# Nanobody variants against a DUF2799 domain-containing protein

The surface covered by this nanobody was mostly loop, with a few helical residues, on a DUF2799 domain-containing protein from Gammaproteobacteria. All structures and binding effects were computed, not measured.

Target sequence: MKRIFFLLTIFIIAGCASQNDFPDSANTQAWQVYGQERAEKGFVEHTKQDLIKQSGLGTLNDEAIKAYRQGYLIGQKQYCSQNASWLGSTGQAYRGICDNIDPFFRQDYMSGVQSHADSL

Starting nanobody sequence: ELQLVESGGGLVQAGGSLTVSCAASGRTLSIYTSGWSRQAPGKERELVAGITSEGAPKYADTVKGRFTISRDNAKNTLYLQMNSLKPEDTAMYYCAAGLHISVEGYEEYWGQGTQVTVSG

Modelled complex:
């Protein structure tokens, strides 16, 4: 019972982060949420070097990097399960985050982009 | 640069089988999502089979159950085994490989194609 309330509290705190606000390097759960939200928004995964450079931390421990990657994979699976042609037909950007896990996603997206262009 | 060379195309009777091969050089093929596209005269090019770097295959509905994609990492070669061939499978078959890089970019490489003709 009490462990469930702690998990809910942690999710609320981590859910306030923007793309420009990086978690504390010691907070591995916040890094997992950050990675998941980044993928759910359709942004490409940071490399280790990019993550360290953009965070301004100079270094980032291996547990935080692993948590980021694990969260990113969860969000990526969620993002790549959507209808790709609908994404394109509504004029939304596709940054290629599914290219390496679904060989058909980009083709379906581009088919939707063509539908959008034809309707304008 | 990754270079792709297809081979194994030819004339085959309806109901027959054929394997086409794609030899890769210059880079390791398995870091890419790779696959086979085909273009029949007067038609648009279509992706028929793809395989991720981790080896997960995916197929277009028109070939599912008849075609099998595989990759031999030791030979740096992609294969398409085509069974129960139909006249509508007649097309130029192209090997392709794509890699999404960490910046918003997509590297894409294509072979010159190998002709498959199904008579009957």
């Amino acid at each position: 019972m009490k462990r469930i309330f702690f998990l809910l509290t942690i999710f609320i705190i981590a859910g306030c982060a923007s793309q420009n606000d990086f978690p504390d390097s010691a907070n591995t759960q916040a890094w997992q949420v950050y990675g998941q939200e980044r993928a759910e928004k359709g942004f490409v995964e940071h490399t280790k070097q990019d993550l360290i450079k953009q965070s301004g931390l100079g270094t980032l421990n291996d547990e935080a990097i692993k948590a980021y990657r694990q969260g990113y994979l969860i969000g990526q699976k969620q993002y790549c399960s959507q209808n790709a042609s609908w994404l394109g037909s509504t004029g939304q950007a596709y940054r290629g985050i599914c290219d390496n896990i679904d060989p058909f996603f980009r083709q379906d997206y581009m088919s939707g982009v063509q539908s959008h262009a034809d309707s304008l | 640069e990754l270079q792709l060379v297809e081979s194994g195309g030819g004339l085959v009777q309806a109901g027959g089988s054929l394997t086409v091969s794609c030899a890769a050089s210059g880079r390791t093929l398995s870091i890419y999502t790779s696959g086979w596209s085909r273009q029949a005269p007067g038609k648009e090019r279509e992706l028929v089979a793809g395989i991720t770097s981790e080896g997960a295959p995916k197929y277009a509905d028109t070939v599912k159950g008849r075609f099998t994609i595989s990759r031999d990492n030791a030979k740096n070669t992609l294969y398409l085994q085509m069974n129960s061939l139909k006249p509508e499978d007649t097309a130029m078959y192209y090997c392709a490989a794509g890699l999404h890089i960490s910046v918003e970019g997509y590297e894409e490489y294509w072979g010159q194609g190998t002709q498959v003709t199904v008579s009957g």

Numbering ran sequentially along each chain, not by an antibody scheme. Each trial was built on, and compared with, the best design so far.

1. We began in the binder's CDR3 loop, with histidine 100 to threonine. The starting design had no reliable pose from which to read contacts. It seemed from the prediction that the variant bound more strongly, and it was carried forward. Thr100 lay against target Gly96 and Asp99 and hydrogen-bonded to the aspartate, suggesting that a short polar side chain suited this loop.

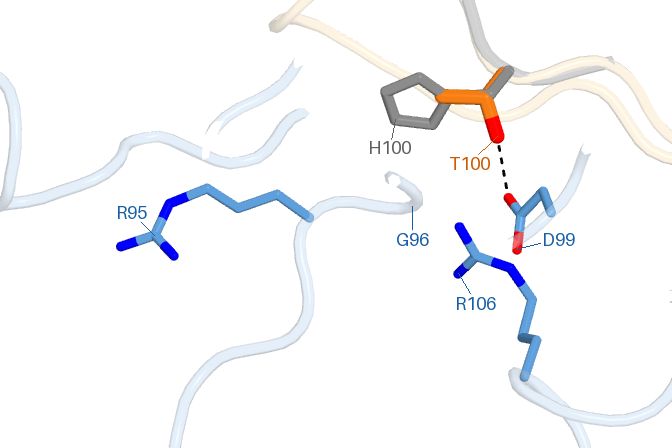
Histidine 100 to threonine near target Gly96 and Asp99, with the old binder laid onto the new pose (old side chain gray, new orange, target residues blue). In every panel, a dashed line is a polar contact in that particular model; the text follows the consensus of the predictions, so the two can differ.

2. Next came glycine 50 to leucine, in CDR2, where the glycine grazed target Pro103 and Phe104. With leucine, predicted engagement was severely impaired. No dependable pose remained, perhaps because there was little room for a side chain.

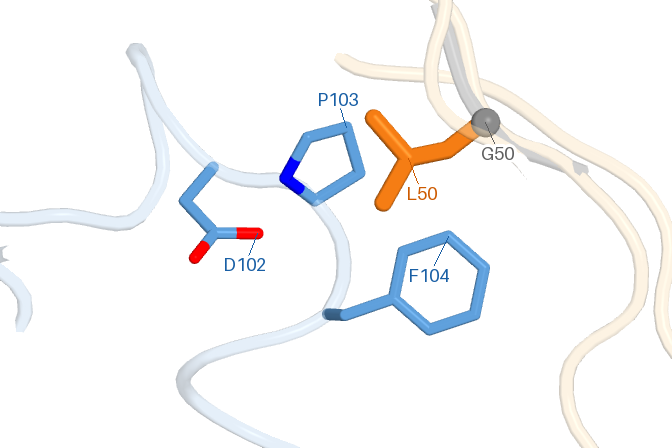
Glycine 50 to leucine, overlaid on the earlier pose near target Pro103 and Phe104.

3. This trial paired lysine 58 to tyrosine with serine 102 to valine. The lysine had a salt bridge to target Asp102 and rested on Pro103 and Phe104; the serine brushed target Val44. Once both changed, binding was expected to fall sharply. The pose became uncertain, possibly through the lost charge pair, though neither mutation was isolated.

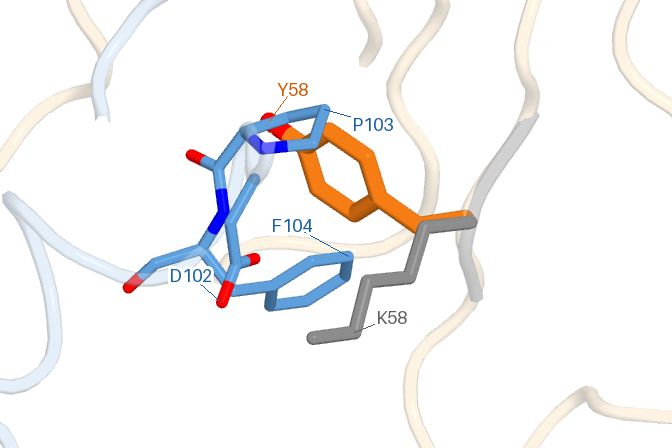
Lysine 58 to tyrosine, overlaid on the earlier pose near target Asp102, Pro103 and Phe104.

4. Glycine 105 to glutamate changed a residue that skimmed target Phe5. The prediction flagged little change in affinity, so glycine stayed. The glutamate found no steady partner, and a new contact between binder Val103 and target Arg95 brought no evident benefit.

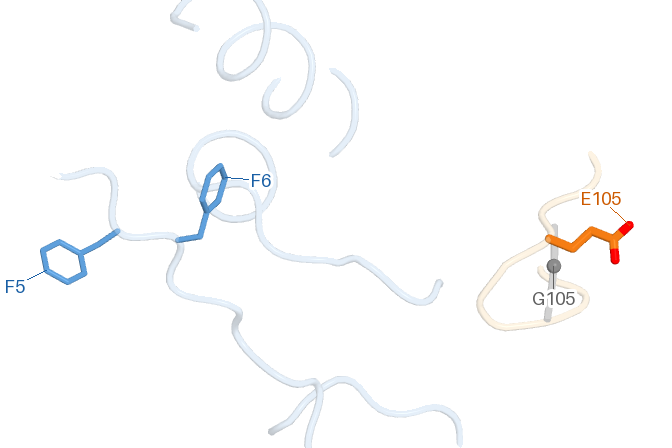
Glycine 105 to glutamate, with target Phe5 and Phe6.

5. Threonine 100 to glutamine altered the residue lying on target Gly96 and Asp99. The thing to know was that it weakened the modelled interaction. The binder could not be placed reliably; glutamine can hydrogen-bond, but may have been too long.

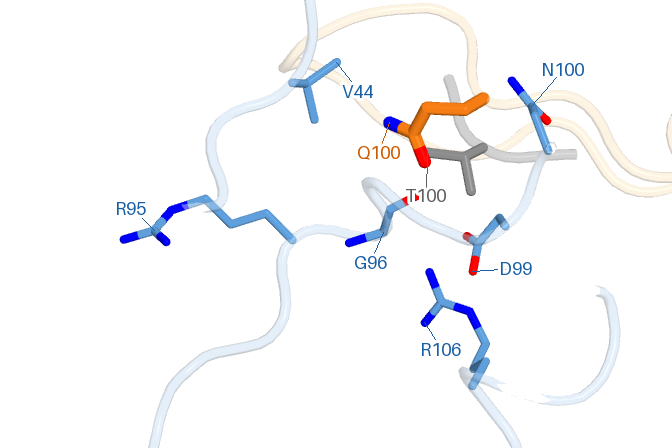
Threonine 100 to glutamine, with target Gly96 and Asp99.

6. Threonine 33 to arginine, in CDR1, came with glycine 50 to asparagine. The threonine hydrogen-bonded to target Asn100 and the Asp99 backbone, and both binder residues bordered target Pro103. In this model, the pair appeared to leave the binder far worse at binding. No convincing pose emerged, and added bulk at either position could have been responsible.

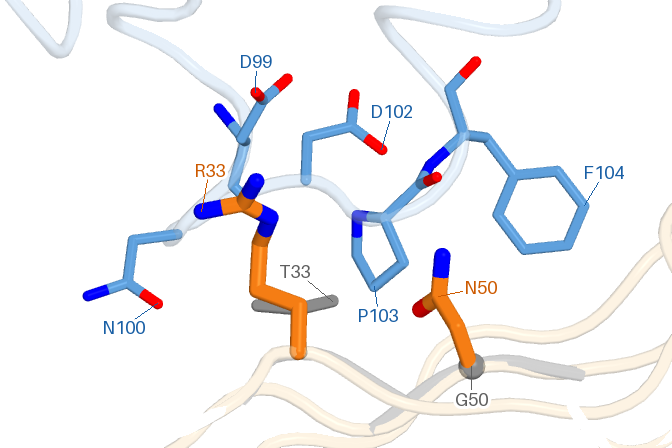
Threonine 33 to arginine and glycine 50 to asparagine, overlaid on the earlier pose near target Asp99, Asn100 and Pro103.

7. Threonine 100 to alanine changed the hydrogen-bonding partner of target Asp99. The variant seemed, by prediction, to bind much less strongly. Its placement was unreliable, suggesting that smallness was not enough and that threonine's hydroxyl or branched shape mattered.

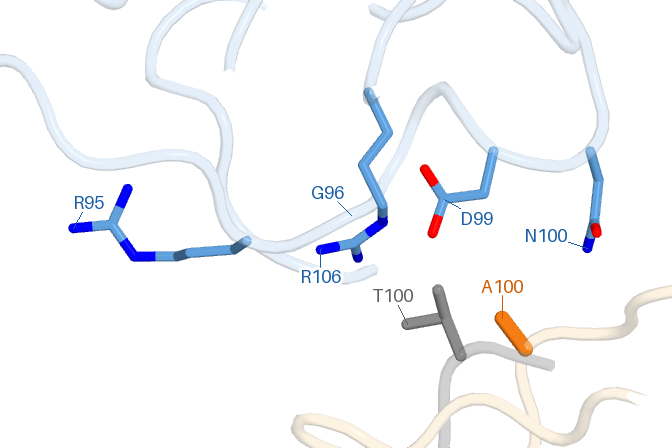
Threonine 100 to alanine, with target Gly96 and Asp99.

8. Serine 53 to valine was combined with glutamate 104 to alanine. The serine hydrogen-bonded to target Asn100, while the glutamate grazed target Phe5 and Phe6. With both mutations, engagement was predicted to suffer. There was no trustworthy pose; losing the serine hydroxyl was a plausible but unseparated cause.

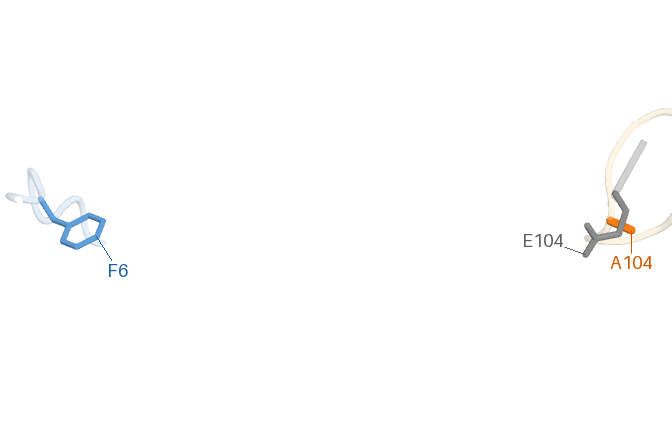
Glutamate 104 to alanine, with target Phe6.

9. Glutamate 108 to methionine changed a CDR3 residue whose backbone hydrogen-bonded to that of target Arg3. Once it was made, binding was expected to drop steeply. The pose was no longer dependable, which a backbone contact alone did not explain.

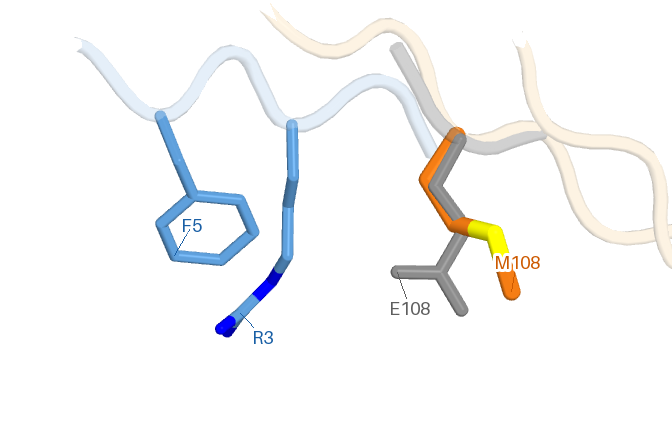
Glutamate 108 to methionine, overlaid on the earlier pose near target Arg3 and Phe5.

10. At the same position beside target Arg3 came glutamate 108 to tyrosine. The prediction flagged a large affinity loss, again without a settled pose. Both replacements removed a negative charge, which may have mattered, although no salt bridge had been seen.

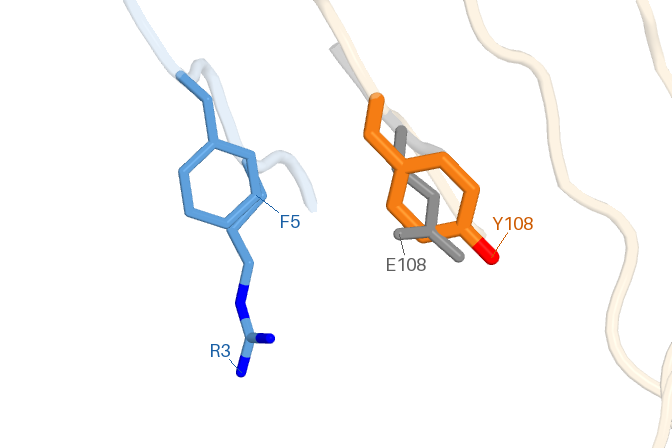
Glutamate 108 to tyrosine, with target Arg3 and Phe5.

11. Tyrosine 106 to lysine replaced a ring that leaned on target Phe5 and Arg106. The point here was that it greatly weakened the computed interaction. No reliable pose survived, perhaps because lysine gave up aromatic packing and brought positive charge near the target's arginine.

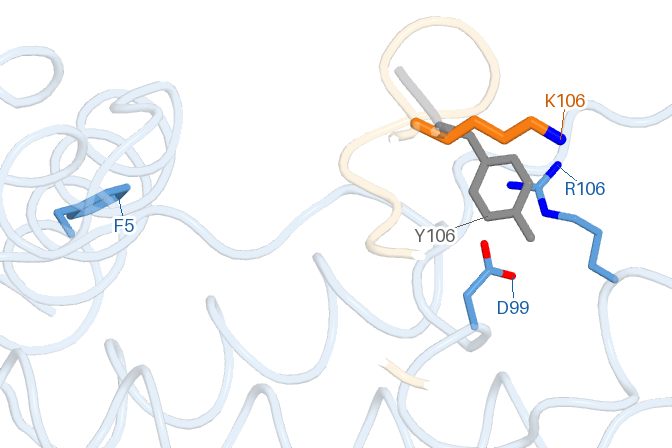
Tyrosine 106 to lysine, with target Phe5, Asp99 and Arg106.

12. Glycine 50 to methionine took us back to the edge of target Pro103 and Phe104. In this model, the binder appeared far worse at binding. It could not be confidently positioned, suggesting that even a flexible side chain crowded this spot.

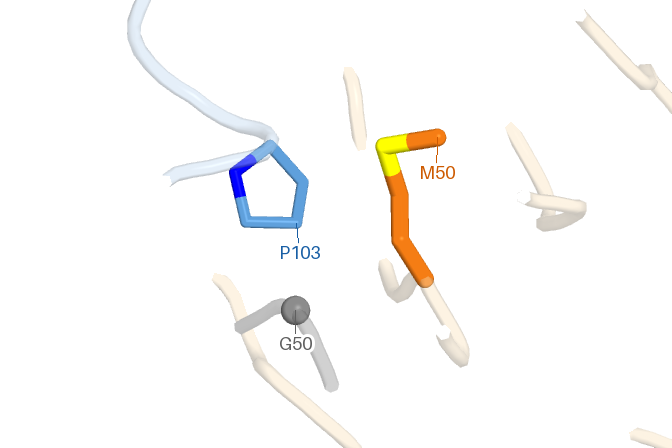
Glycine 50 to methionine, with target Pro103.

13. Valine 103 to glutamate came with glutamate 104 to glycine. The valine lightly touched target Val44, and the old glutamate target Phe5 and Phe6. The modelled variant seemed to bind far more strongly, and became the best design so far. Binder Glu103 formed salt bridges with target Arg38 and Arg95, nestled against Phe43 and Val44, and hydrogen-bonded to the Val44 backbone. Binder Gly104 made a backbone-to-backbone hydrogen bond with target Arg95. Moving the acid one position probably let it reach both arginines, with glycine perhaps easing the turn, but the credit belonged to the pair.

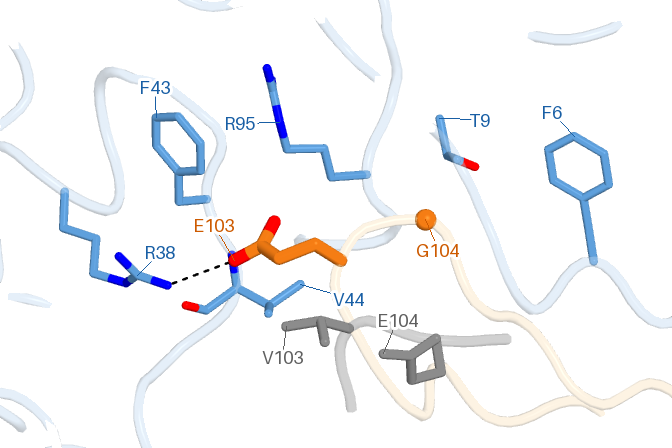
Valine 103 to glutamate and glutamate 104 to glycine, with target Arg38, Phe43, Val44 and Arg95.

14. Threonine 52 to methionine changed a CDR2 residue seated on target Asn100, Ile101 and Pro103. With methionine, predicted engagement was badly impaired. It kept those neighbours, but binder Thr33 left target Pro103, binder Tyr106 left target Asp99, and binder Lys58 lost its salt bridge. The longer side chain may have wedged the surfaces apart.

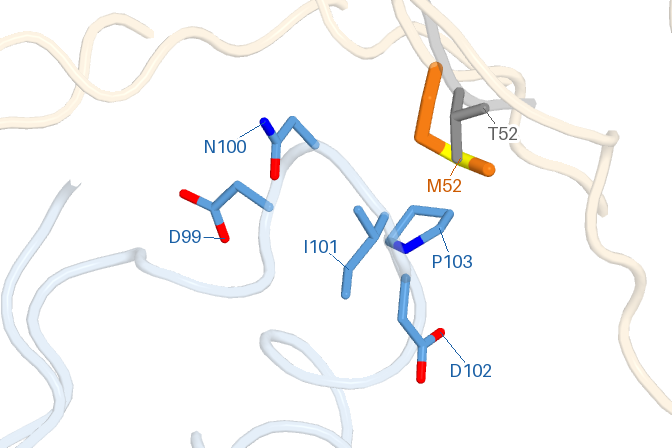
Threonine 52 to methionine, with target Asn100, Ile101 and Pro103.

15. Isoleucine 101 to glycine accompanied serine 102 to leucine. The isoleucine had no steady contact, and the serine brushed target Val44 and Arg95. Once both changed, binding was expected to decrease. The pose shifted, with the leucine meeting target Thr47 and binder Thr33 gaining a hydrogen bond to target Asn100. Binder Glu103, however, lost its Arg38 salt bridge, Phe43 packing and Val44 hydrogen bond on the target, probably the greater cost.

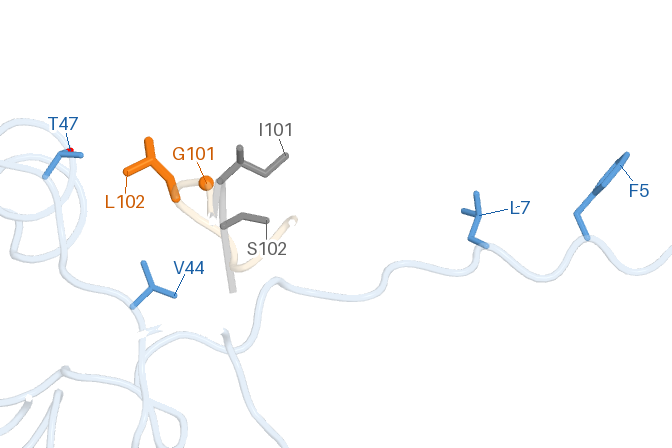
Isoleucine 101 to glycine and serine 102 to leucine, with target Val44 and Thr47.

16. Threonine 100 to glutamine returned in the newer background, where threonine hydrogen-bonded to target Asp99 and the Gly96 backbone. The thing to know was that it weakened the predicted interaction. Glutamine touched target Val44, Gly96 and Asp99 but made neither hydrogen bond, and the wider packing apparently did not compensate.

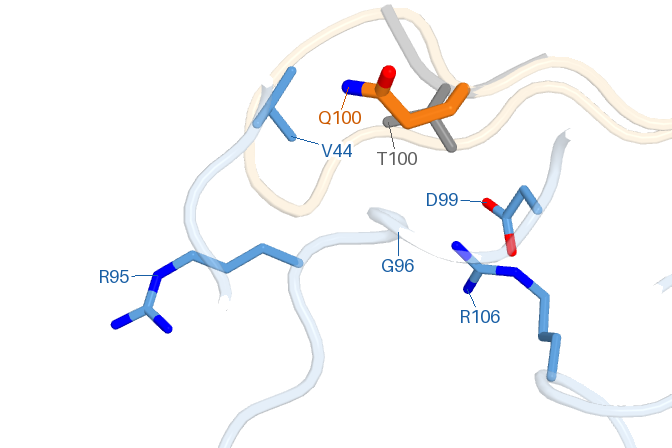
Threonine 100 to glutamine, with target Val44, Gly96 and Asp99.

17. Glycine 50 to leucine was joined by glutamate 103 to valine. The glycine grazed target Pro103 and Phe104, and the glutamate bridged target Arg38 and Arg95. The prediction flagged a large affinity loss, with no credible pose. Leucine alone had already been damaging, so the cost of removing the salt bridges could not be separated.

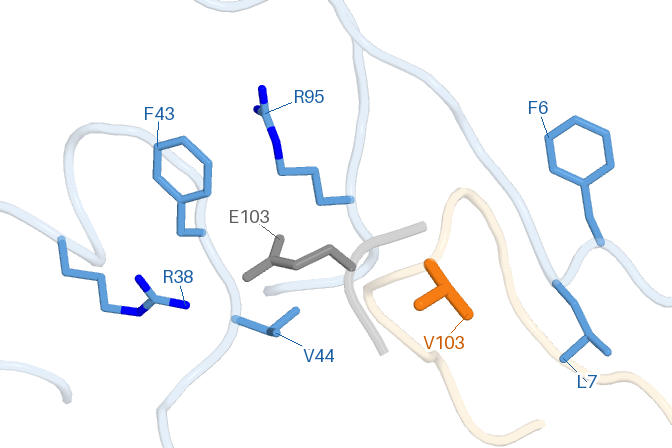
Glutamate 103 to valine, overlaid on the earlier pose near target Arg38 and Arg95.

18. Lysine 58 to glycine changed the residue that paired with target Asp102 and lay across Pro103 and Phe104. In this model, the binder appeared no better or worse at binding, and lysine stayed. Glycine scarcely reached the target, while binder Leu47 gained contact with target Gln107 and binder Tyr106 left target Asp99. The salt bridge thus looked dispensable here, hinting that trial 3 had suffered instead from tyrosine's bulk or the accompanying valine.

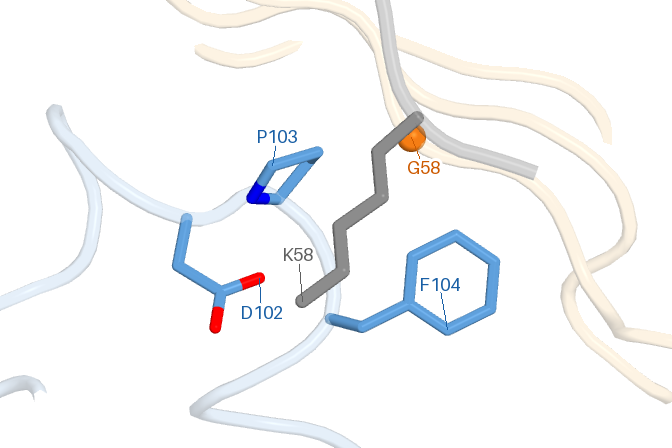
Lysine 58 to glycine, with target Asp102, Pro103 and Phe104.

19. Proline 57 to isoleucine changed a CDR2 residue with no steady target contact. The variant seemed, by prediction, to bind more strongly, and was kept. Isoleucine had no steady contact either, but binder Thr52 gained a hydrogen bond to the target's Asn100 backbone and contact with its Asp102. Binder Leu47 reached target Gln107, while binder Tyr106 left target Asp99. The benefit was presumably indirect, with CDR2 settling differently without proline's constraint.

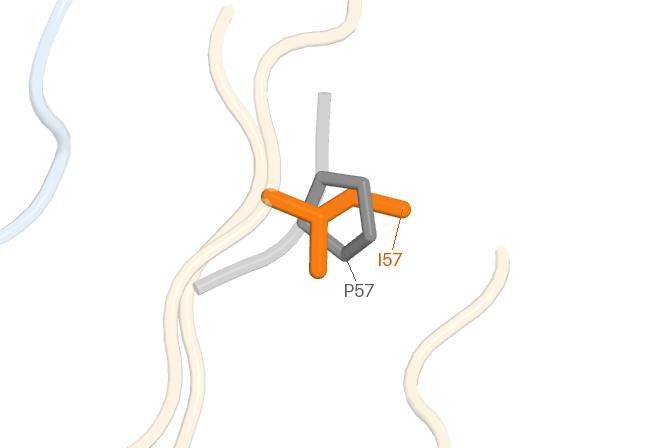
Proline 57 to isoleucine, with no target residue close enough to draw.

The best design overall came from trial 19 and carried Ile57, Thr100, Glu103 and Gly104. Its predicted binding was far better than the starting design's, though the modelled interface was only moderately confident.

Final nanobody sequence: ELQLVESGGGLVQAGGSLTVSCAASGRTLSIYTSGWSRQAPGKERELVAGITSEGAIKYADTVKGRFTISRDNAKNTLYLQMNSLKPEDTAMYYCAAGLTISEGGYEEYWGQGTQVTVSG

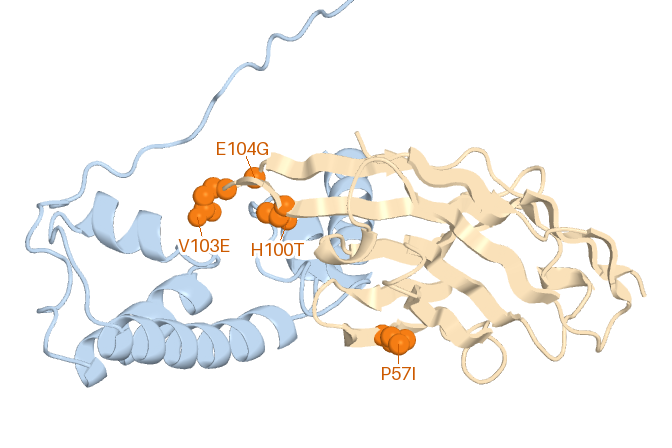
The whole final complex, with the target pale blue, the binder pale orange and side chains that differ from the start as orange spheres.

So what did this target want? In the binder's CDR3, the predictions favored threonine at 100, short and able to hydrogen-bond to target Asp99. They favored glutamate at 103 together with glycine at 104, placing an acid between target Arg38 and Arg95, and tyrosine at 106 against target Arg106.

Along the target loop from Asp99 to Pro103, they favored compact binder residues: glycine at 50, threonine at 52 and, less certainly, threonine at 33. Isoleucine was preferred to proline at 57. The binder's framework residues Leu47 and Ala60 covered target Phe104 but were never varied, and its Lys58 salt bridge appeared optional.

The predictions argued against added bulk at binder positions 50 and 52, alanine or glutamine at 100, lysine at 106, and changes that pulled Glu103 from its partners. Methionine and tyrosine at 108 were also disfavored, for reasons the contacts left unexplained.